User: Which surface does this 66-residue minibinder cover on its target, the dinitrogenase iron-molybdenum cofactor biosynthesis protein from Methanobacterium?

Target sequence: MTLRVAVASSDGKFVNQHFGKATKFLIFDIEAEGKFEFVEVRNTAPSCVSYQQHDEEELIDTVDLLKDSRVVVVSQIGPGASQRVIDANMIPLMYPGFIEEALNEISLNLDKFE

Starting binder: QDKRKKYLKAYLYFFYIYLKRKGNPKQVEKYEKMAEKIMERIEEGEEDEEDFDEIFEELFEFFAQL

This is the structural model for those sequences.
């Protein structure tokens, strides 16, 4: 069984971006016992128009970008964004540490994320 | 309702793992007490949407103080 996980990261080493402000999500497919595979980078580039500042609109765009994932891992996520992620059938997790640690822990606890 | 409880449990557990790894015993103890109270609320629970909003706000405030 493969679990798709999105990770908010700008550097590929740390989970270092807030959900609502993330510019990149790294997509991983995770199997049990520490097996995971990088799939792709997805960019959450805002419009090039400087006036796109609608927090709710950005949250909807980000959720749509990630909706094939079961789990999203971020450094921080606010209460409203958490609810929207949950409503989209994704599990938000906060882990502001090494990406490898977070992915490994998910792989050891797959039953918690079904 | 049942989905939100499951996701909240996963959220609480995963951040606990992170916090234990950082090695700050005061933060871990404080988090454990808060998480215990939250778990009691949701297990007793006929939690509605406002109750889950309050829970996530408490968690956000806790995290902001780390």
């Amino acid at each position: 069984m493969t679990l798709r996980v999105a990770v908010a990261s700008s550097d590929g080493k740390f989970v270092n971006q807030h959900f609502g402000k993330a510019t990149k999500f790294l997509i991983f497919d995770i199997e049990a016992e520490g097996k995971f595979e990088f799939v792709e980078v997805r960019n959450t580039a805002p419009s090039c128009v400087s006036y796109q500042q609608h927090d709710e609109e950005e949250l909807i765009d980000t959720v749509d970008l990630l909706k094939d994932s079961r789990v999203v891992v971020v450094s921080q996520i606010g209460p409203g964004a958490s609810q929207r992620v949950i409503d989209a059938n994704m599990i938000p997790l906060m882990y502001p540490g090494f990406i490898e640690e977070a992915l490994n822990e998910i792989s050891l606890n797959l039953d918690k994320f079904e | 309702q049942d989905k939100r409880k499951k996701y909240l449990k996963a959220y609480l557990y995963f951040f606990y793992i992170y916090l234990k790894r950082k090695g700050n015993p005061k933060q871990v103890e404080k988090y454990e007490k808060m998480a215990e109270k939250i778990m009691e609320r949701i297990e007793e629970g006929e939690e509605d949407e406002e109750d889950f909003d309050e829970i996530f706000e408490e968690l956000f405030e806790f995290f902001a103080q780390l």

Reply: It covers the target's strand from Ile91 to Met94 and the neighboring helices and loops. Binder helix 1 lies along that strand and the target's stretch from Glu101 to Glu114, while binder helix 3 meets the region from Gln76 to Ile86. All structures and binding outcomes here are computed predictions, not measurements. Each mutant is compared with the parent sequence, meaning the best design up to that point.

User: What do Y7E, Y11F and Y13Q do in helix 1?

Reply: They are predicted to diminish binding sharply. In the parent sequence, binder Tyr7 hydrogen-bonds to target Arg70 and nestles against Ile86, Met90 and Ile91. Binder Tyr11 covers target Pro92 and Met94, and binder Tyr13 meets target Lys112. The mutant cannot be placed reliably, but a charged glutamate plausibly suits the greasy surroundings of position 7 poorly.

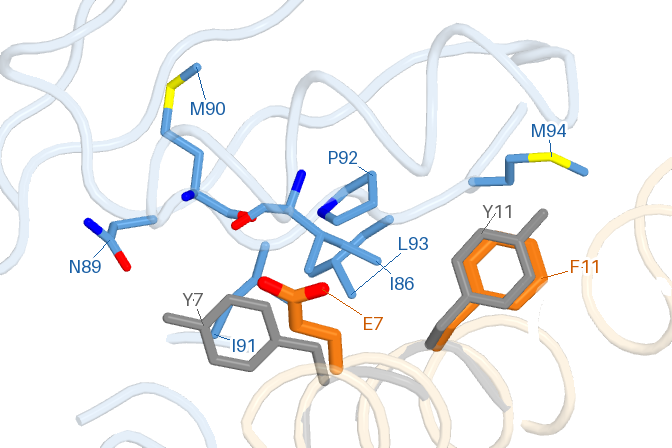
Y7E and Y11F are overlaid on the parent pose near target Ile86 and Asn89 to Met94, with old side chains gray, new ones orange and target residues blue. Throughout, dashed lines are the polar contacts of just the one model drawn; the text goes by what most predictions agree on, which may be fewer bonds.

User: How about Y18L with F60M?

Reply: This mutant comes out far behind in the prediction. Binder Tyr18 normally rests on target Tyr95 and Pro96, and binder Phe60 on the target loop from Gln76 to Pro79. Losing the flat rings may cost surface contact, though the new geometry is too uncertain to blame either change.

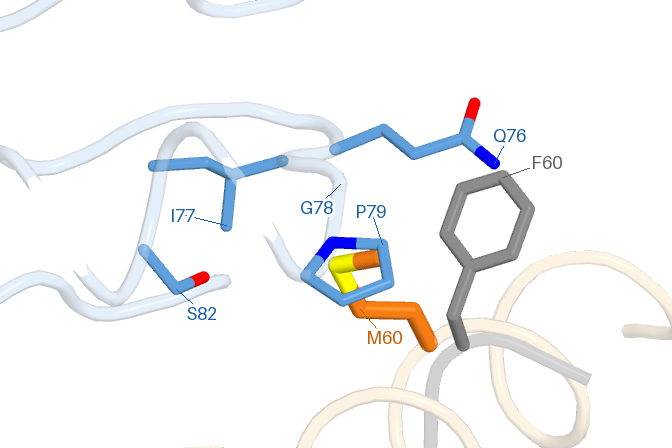
F60M is overlaid on the parent pose beside target Gln76 to Pro79.

User: And F14Y with E49A?

Reply: The modelled interaction gets much weaker. Binder Phe14 sits among target Leu93, Tyr95, Ala102, Glu105 and Ile106, whereas binder Glu49 only grazes target Gln83. No dependable arrangement emerges, but an added hydroxyl may be hard to accommodate in the largely nonpolar site around position 14.

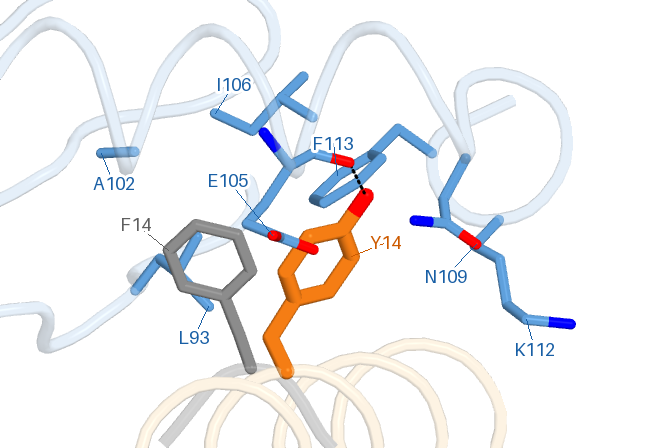
F14Y is shown among target Leu93, Ala102, Glu105 and Ile106.

User: What happens with Y11V, F56K and F63N?

Reply: The combination is computed to be unfavorable. It removes binder Tyr11 and Phe63, which both touch target Met94, and binder Phe56, which leans on target Pro79, Ser82 and Ile86. Smaller or polar replacements probably cover these patches less well, although their placement is unresolved.

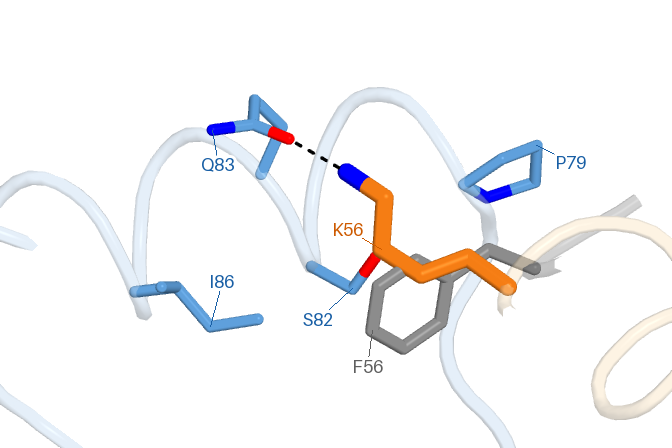
F56K appears beside target Pro79, Ser82, Gln83 and Ile86.

User: What about Y18F and F52V?

Reply: The pair comes out behind in the prediction. Binder Tyr18 loses only its hydroxyl, beside target Tyr95 and Pro96, and binder Phe52 has no consistent target contact to lose. The mutant's position is uncertain, and the contacts do not explain the result.

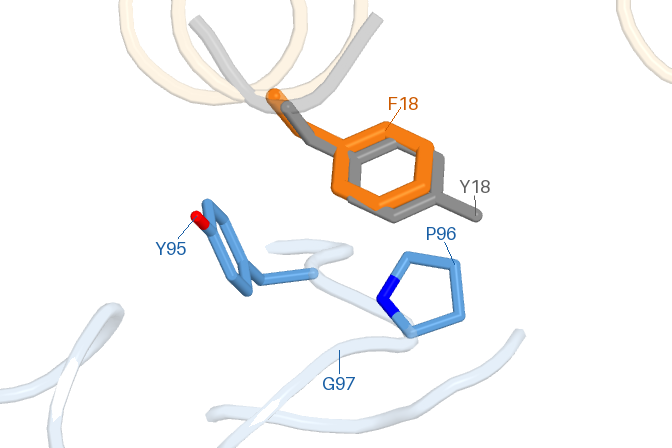
Y18F is shown with target Tyr95, Pro96 and Gly97.

User: How do R4E and F14L fare?

Reply: They are computed to be strongly unfavorable. Binder Arg4 forms a salt bridge with target Asp87, which a glutamate could instead repel. Leucine at binder position 14 may also fill less of the space by target Leu93 and Ile106. Both ideas are inferences, as the mutant has no trustworthy placement.

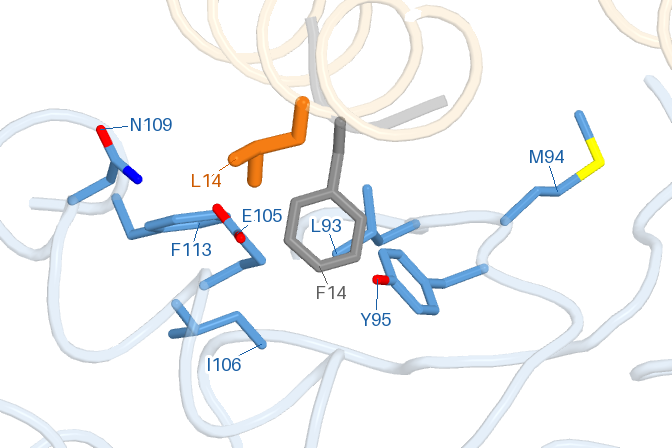
F14L appears among target Leu93, Tyr95, Glu105 and Ile106.

User: What follows from R4K, D53Y and F60E?

Reply: These changes are predicted to boost binding, and all three enter the parent sequence. Binder Lys4 keeps the salt bridge to target Asp87 and adds contact with Ile86. Binder Tyr53 trades the aspartate's hydrogen bond to target Gln83 for contact across Pro79, Gly80 and Gln83, while binder Glu60 merely skims the loop that phenylalanine covered.

Elsewhere, binder Glu49 gains a backbone hydrogen bond with target Gln83, binder Lys6 no longer sits near the like charge of target Arg70, and binder Arg21 loses its hydrogen bond to target Tyr95. The ring gained at 53 may offset the one lost at 60, but no change is isolated.

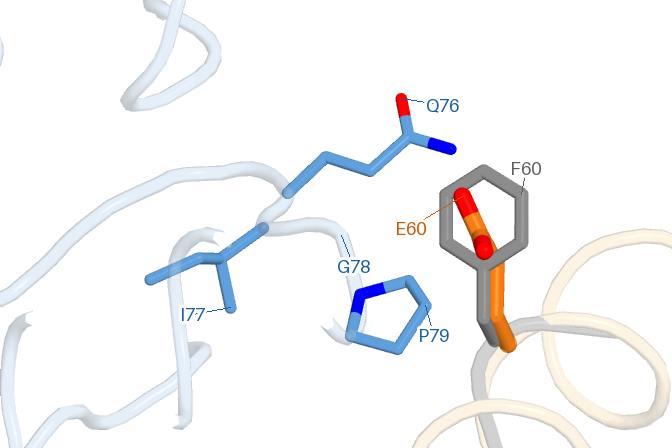
F60E is shown against target Gln76, Ile77, Gly78 and Pro79.

User: What do Y18V and R21N do?

Reply: They weaken the modelled interaction greatly. Binder Tyr18 lies by target Tyr95 and Pro96, and binder Arg21 forms a salt bridge with target Glu105. The shorter replacements may fail to reach these partners, and asparagine lacks the charge, though where this mutant sits is unclear.

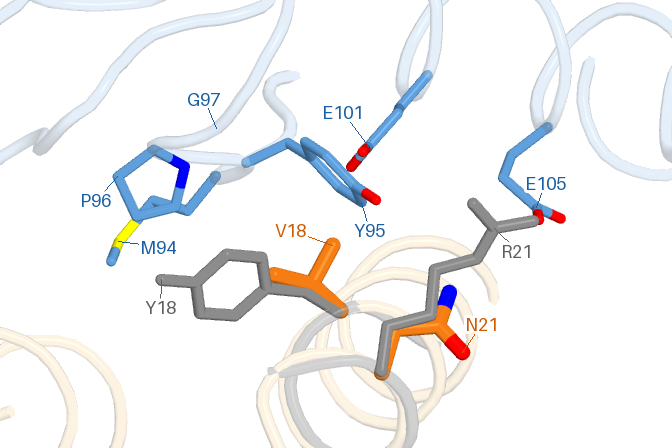
Y18V and R21N are overlaid on the parent pose near target Tyr95, Pro96, Glu101 and Glu105.

User: And K6F with F14H?

Reply: The prediction puts this mutant far behind, without a settled binding position. Phenylalanine cannot reproduce the hydrogen bond from binder Lys6 to the backbone of target Glu114. Histidine keeps a ring at binder position 14, but may be too small and polar for target Leu93 and Ile106.

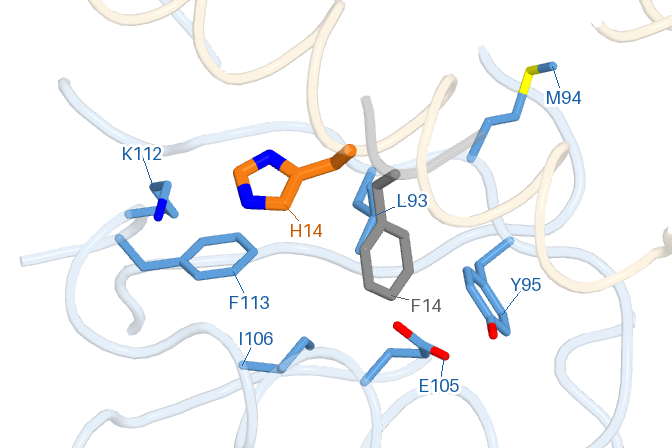
F14H appears with target Leu93, Tyr95, Ile106 and Phe113.

User: How about F15S and E60D?

Reply: Predicted binding is essentially unchanged, so the parent sequence stays. Binder Ser15 gives up the phenylalanine's contact with target Met94, and binder Phe14 loses touch with target Ala102. Binder Asp60 settles against target Pro79, which glutamate only brushed. Either these contacts matter little or their effects cancel.

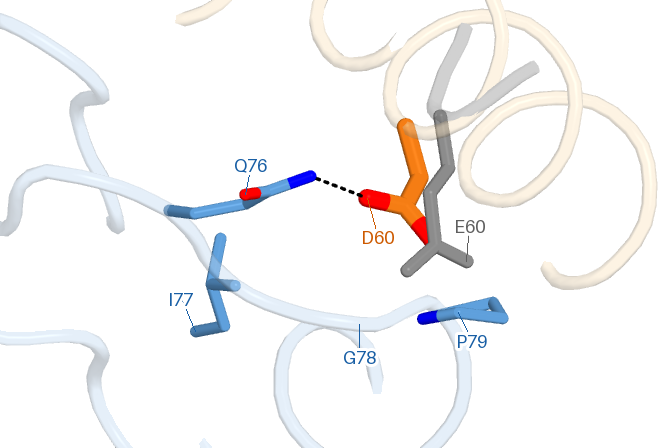
E60D is shown beside target Gln76 to Pro79.

User: What happens with F15L, Y53S and F56R?

Reply: Together they are predicted to diminish binding heavily. Binder Phe15 touches target Met94, while binder Tyr53 and Phe56 cover the target from Pro79 toward Ile86. The new contacts cannot be established. Since position 15 accepts serine in the previous mutant, losing the two helix 3 rings seems the likelier cause.

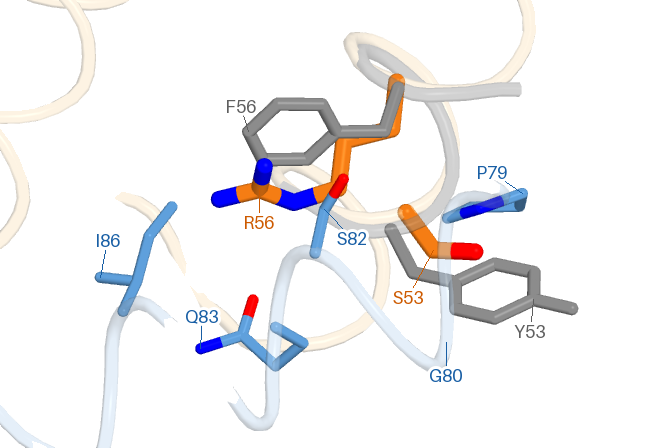
F56R and Y53S appear near target Pro79, Gly80, Gln83 and Ile86.

User: What about F14A with I17L?

Reply: The modelled interaction becomes far weaker, and the binder's placement is doubtful. Alanine probably leaves a gap where binder Phe14 meets target Leu93 and Ile106. Replacing binder Ile17, which touches target Glu105, is chemically milder but could contribute.

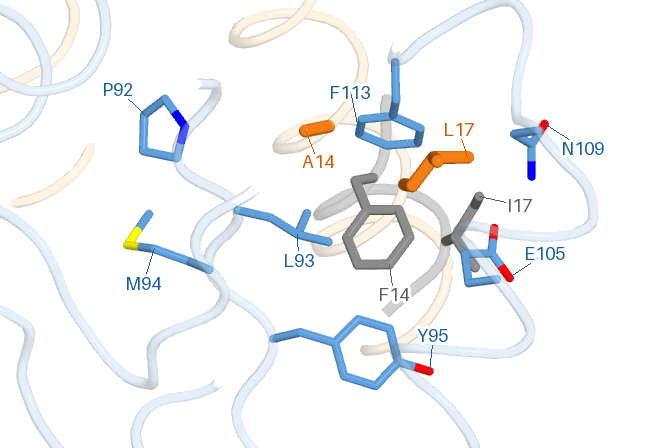
F14A and I17L are shown with target Leu93, Tyr95, Glu105 and Asn109.

User: How do K3R and A10I fare?

Reply: This mutant comes out far ahead in the prediction and becomes the parent sequence. Binder Ala10 hardly reaches the target, whereas Ile10 fits against target Ile91, Lys112 and Phe113. Binder Arg3 keeps the hydrogen bond to the backbone of target Ile86 but loses the one to Asn89, which binder Tyr7 picks up. Binder Phe14 exchanges target Tyr95 and Ala102 for Asn109, and binder Arg21 lies less snugly against target Glu105. Filling nonpolar space at position 10 is a plausible explanation, though Arg3 may share the credit.

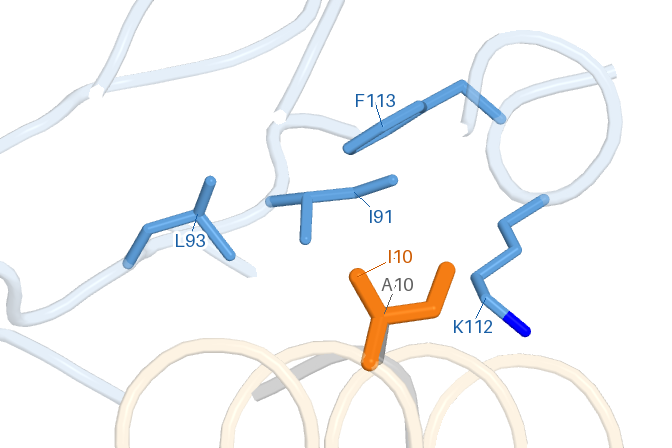
A10I appears among target Ile91, Leu93, Lys112 and Phe113.

User: What do F14Q, E49K and E60P do?

Reply: They are computed to be highly unfavorable, leaving no clear binding arrangement. Polar glutamine replaces binder Phe14 beside target Leu93, Ile106 and Phe113, and proline may distort helix 3 where binder Glu60 lightly touches the target loop. Binder Glu49 has a backbone hydrogen bond with target Gln83 and lies near Asp87. Lysine could relieve that like-charge pairing, but any benefit is hidden here.

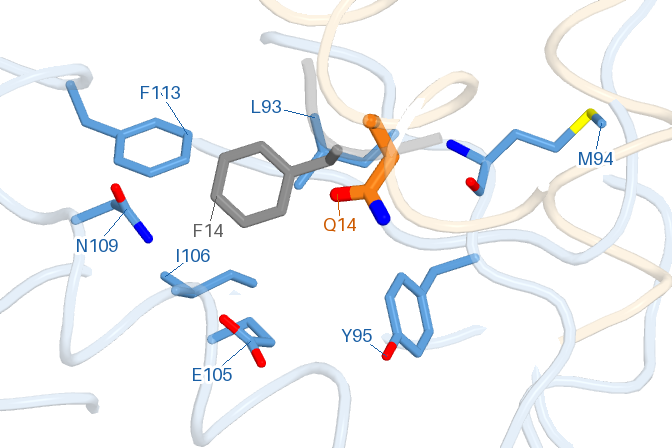
F14Q is overlaid on the parent pose among target Leu93, Ile106, Asn109 and Phe113.

User: And Y13F with F63A?

Reply: The modelled interaction gets stronger, and both changes join the parent sequence. Binder Phe13 retains the tyrosine's contact with target Lys112 and adds Asn109, perhaps fitting more closely without the hydroxyl. Binder Ala63 still touches target Met94, suggesting a ring is unnecessary there. Binder Glu60 now hydrogen-bonds to target His18 and meets Ile77, while binder Arg3 switches its hydrogen bond from target Ile86 to Asn89. The two changes' contributions cannot be separated.

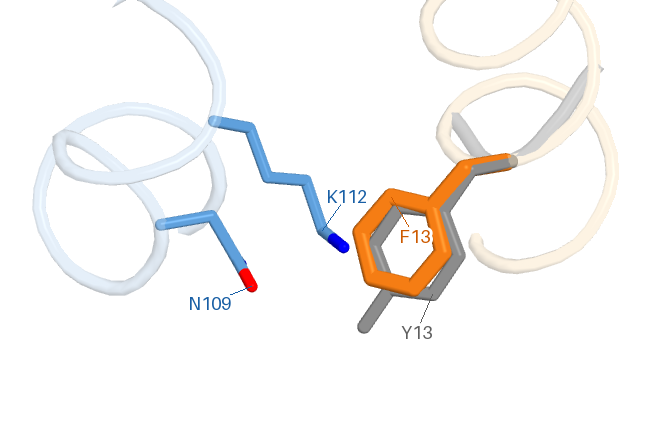
Y13F is shown beside target Asn109 and Lys112.

User: What about Y53F and E57R?

Reply: The mutant comes out level in the prediction, so neither change is kept. Binder Phe53 covers target Pro79 and Gly80 as tyrosine does and stays against Gln83, while binder Arg57 touches target Pro79 as glutamate does. Binder Arg3 and Glu49 regain backbone-mediated hydrogen bonds with target Ile86 and Gln83, respectively. The hydroxyl at 53 and the sign of the charge at 57 appear to matter little.

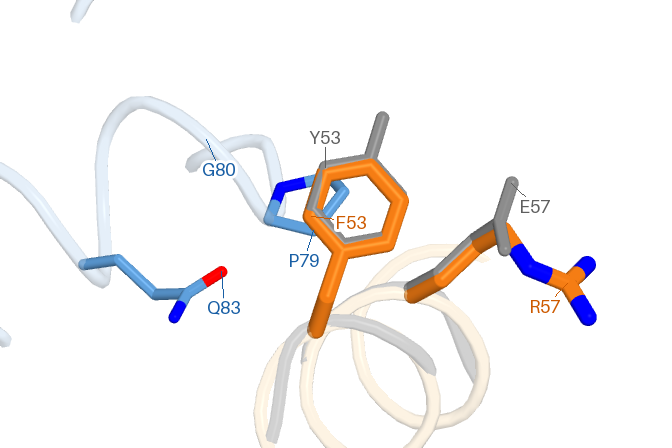
Y53F and E57R appear with target Pro79, Gly80 and Gln83.

User: What happens with R3F, K6Q and F14L?

Reply: They are predicted to diminish binding greatly. Binder Phe3 and Gln6 lose the hydrogen bonds to target Asn89 and Glu114, keeping only glancing contact with Asn89 and Lys112. Binder Leu14 retains target Leu93 but lets go of Glu105, Ile106, Asn109 and Phe113. Binder Tyr11 gains contact with target Leu93, while binder Glu60 loses its bond to target His18. Leucine seems to underfill the site, though the missing hydrogen bonds may also count.

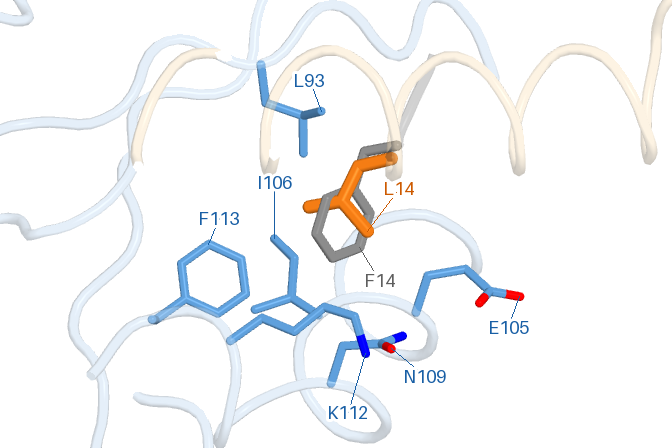
F14L is shown among target Leu93, Glu105, Ile106, Asn109 and Phe113.

User: Which design is best overall?

Reply: The one carrying K3R, R4K, A10I, Y13F, D53Y, F60E and F63A. It comes out far ahead of the starting binder in the prediction, with a confidently modelled interface.

Its sequence: QDRKKKYLKIYLFFFYIYLKRKGNPKQVEKYEKMAEKIMERIEEGEEDEEDFYEIFEELEEFAAQL

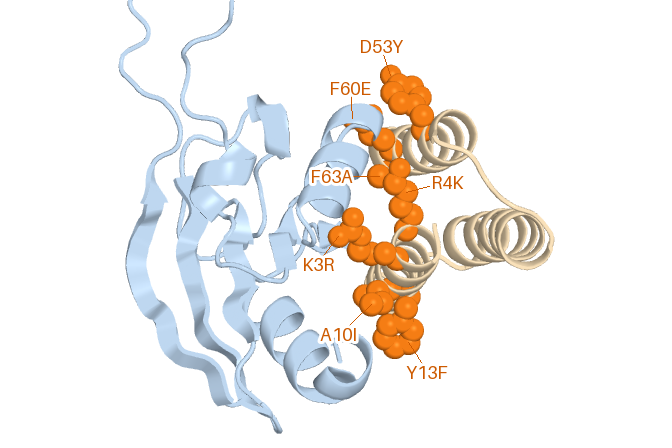
The whole final complex shows the target in pale blue and the binder in pale orange, with side chains that differ from the start as orange spheres.

User: What does this target want from a binder?

Reply: The predictions favor a nonpolar face on binder helix 1, with Ile10, Phe13 and Phe14 covering the target around Ile91, Leu93, Ile106, Lys112 and Phe113, flanked by binder Tyr7, Tyr11 and Tyr18. On helix 3, they favor rings at 53 and 56 over target Pro79. Around the edge, the best design uses polar side chains, pairing binder Arg3, Lys6 and Glu60 with target Asn89, Glu114 and His18, respectively, and binder Arg21 with target Glu101 and Glu105.

Binder positions 15, 57 and 63 look more permissive, and 60 accepts either acidic residue. The predictions argue most consistently against replacing binder Phe14, since every such mutant falls far behind. They also discourage shrinking Tyr18 or putting charge at 7 or 56. Because every mutant combines changes, each of these preferences remains an inference.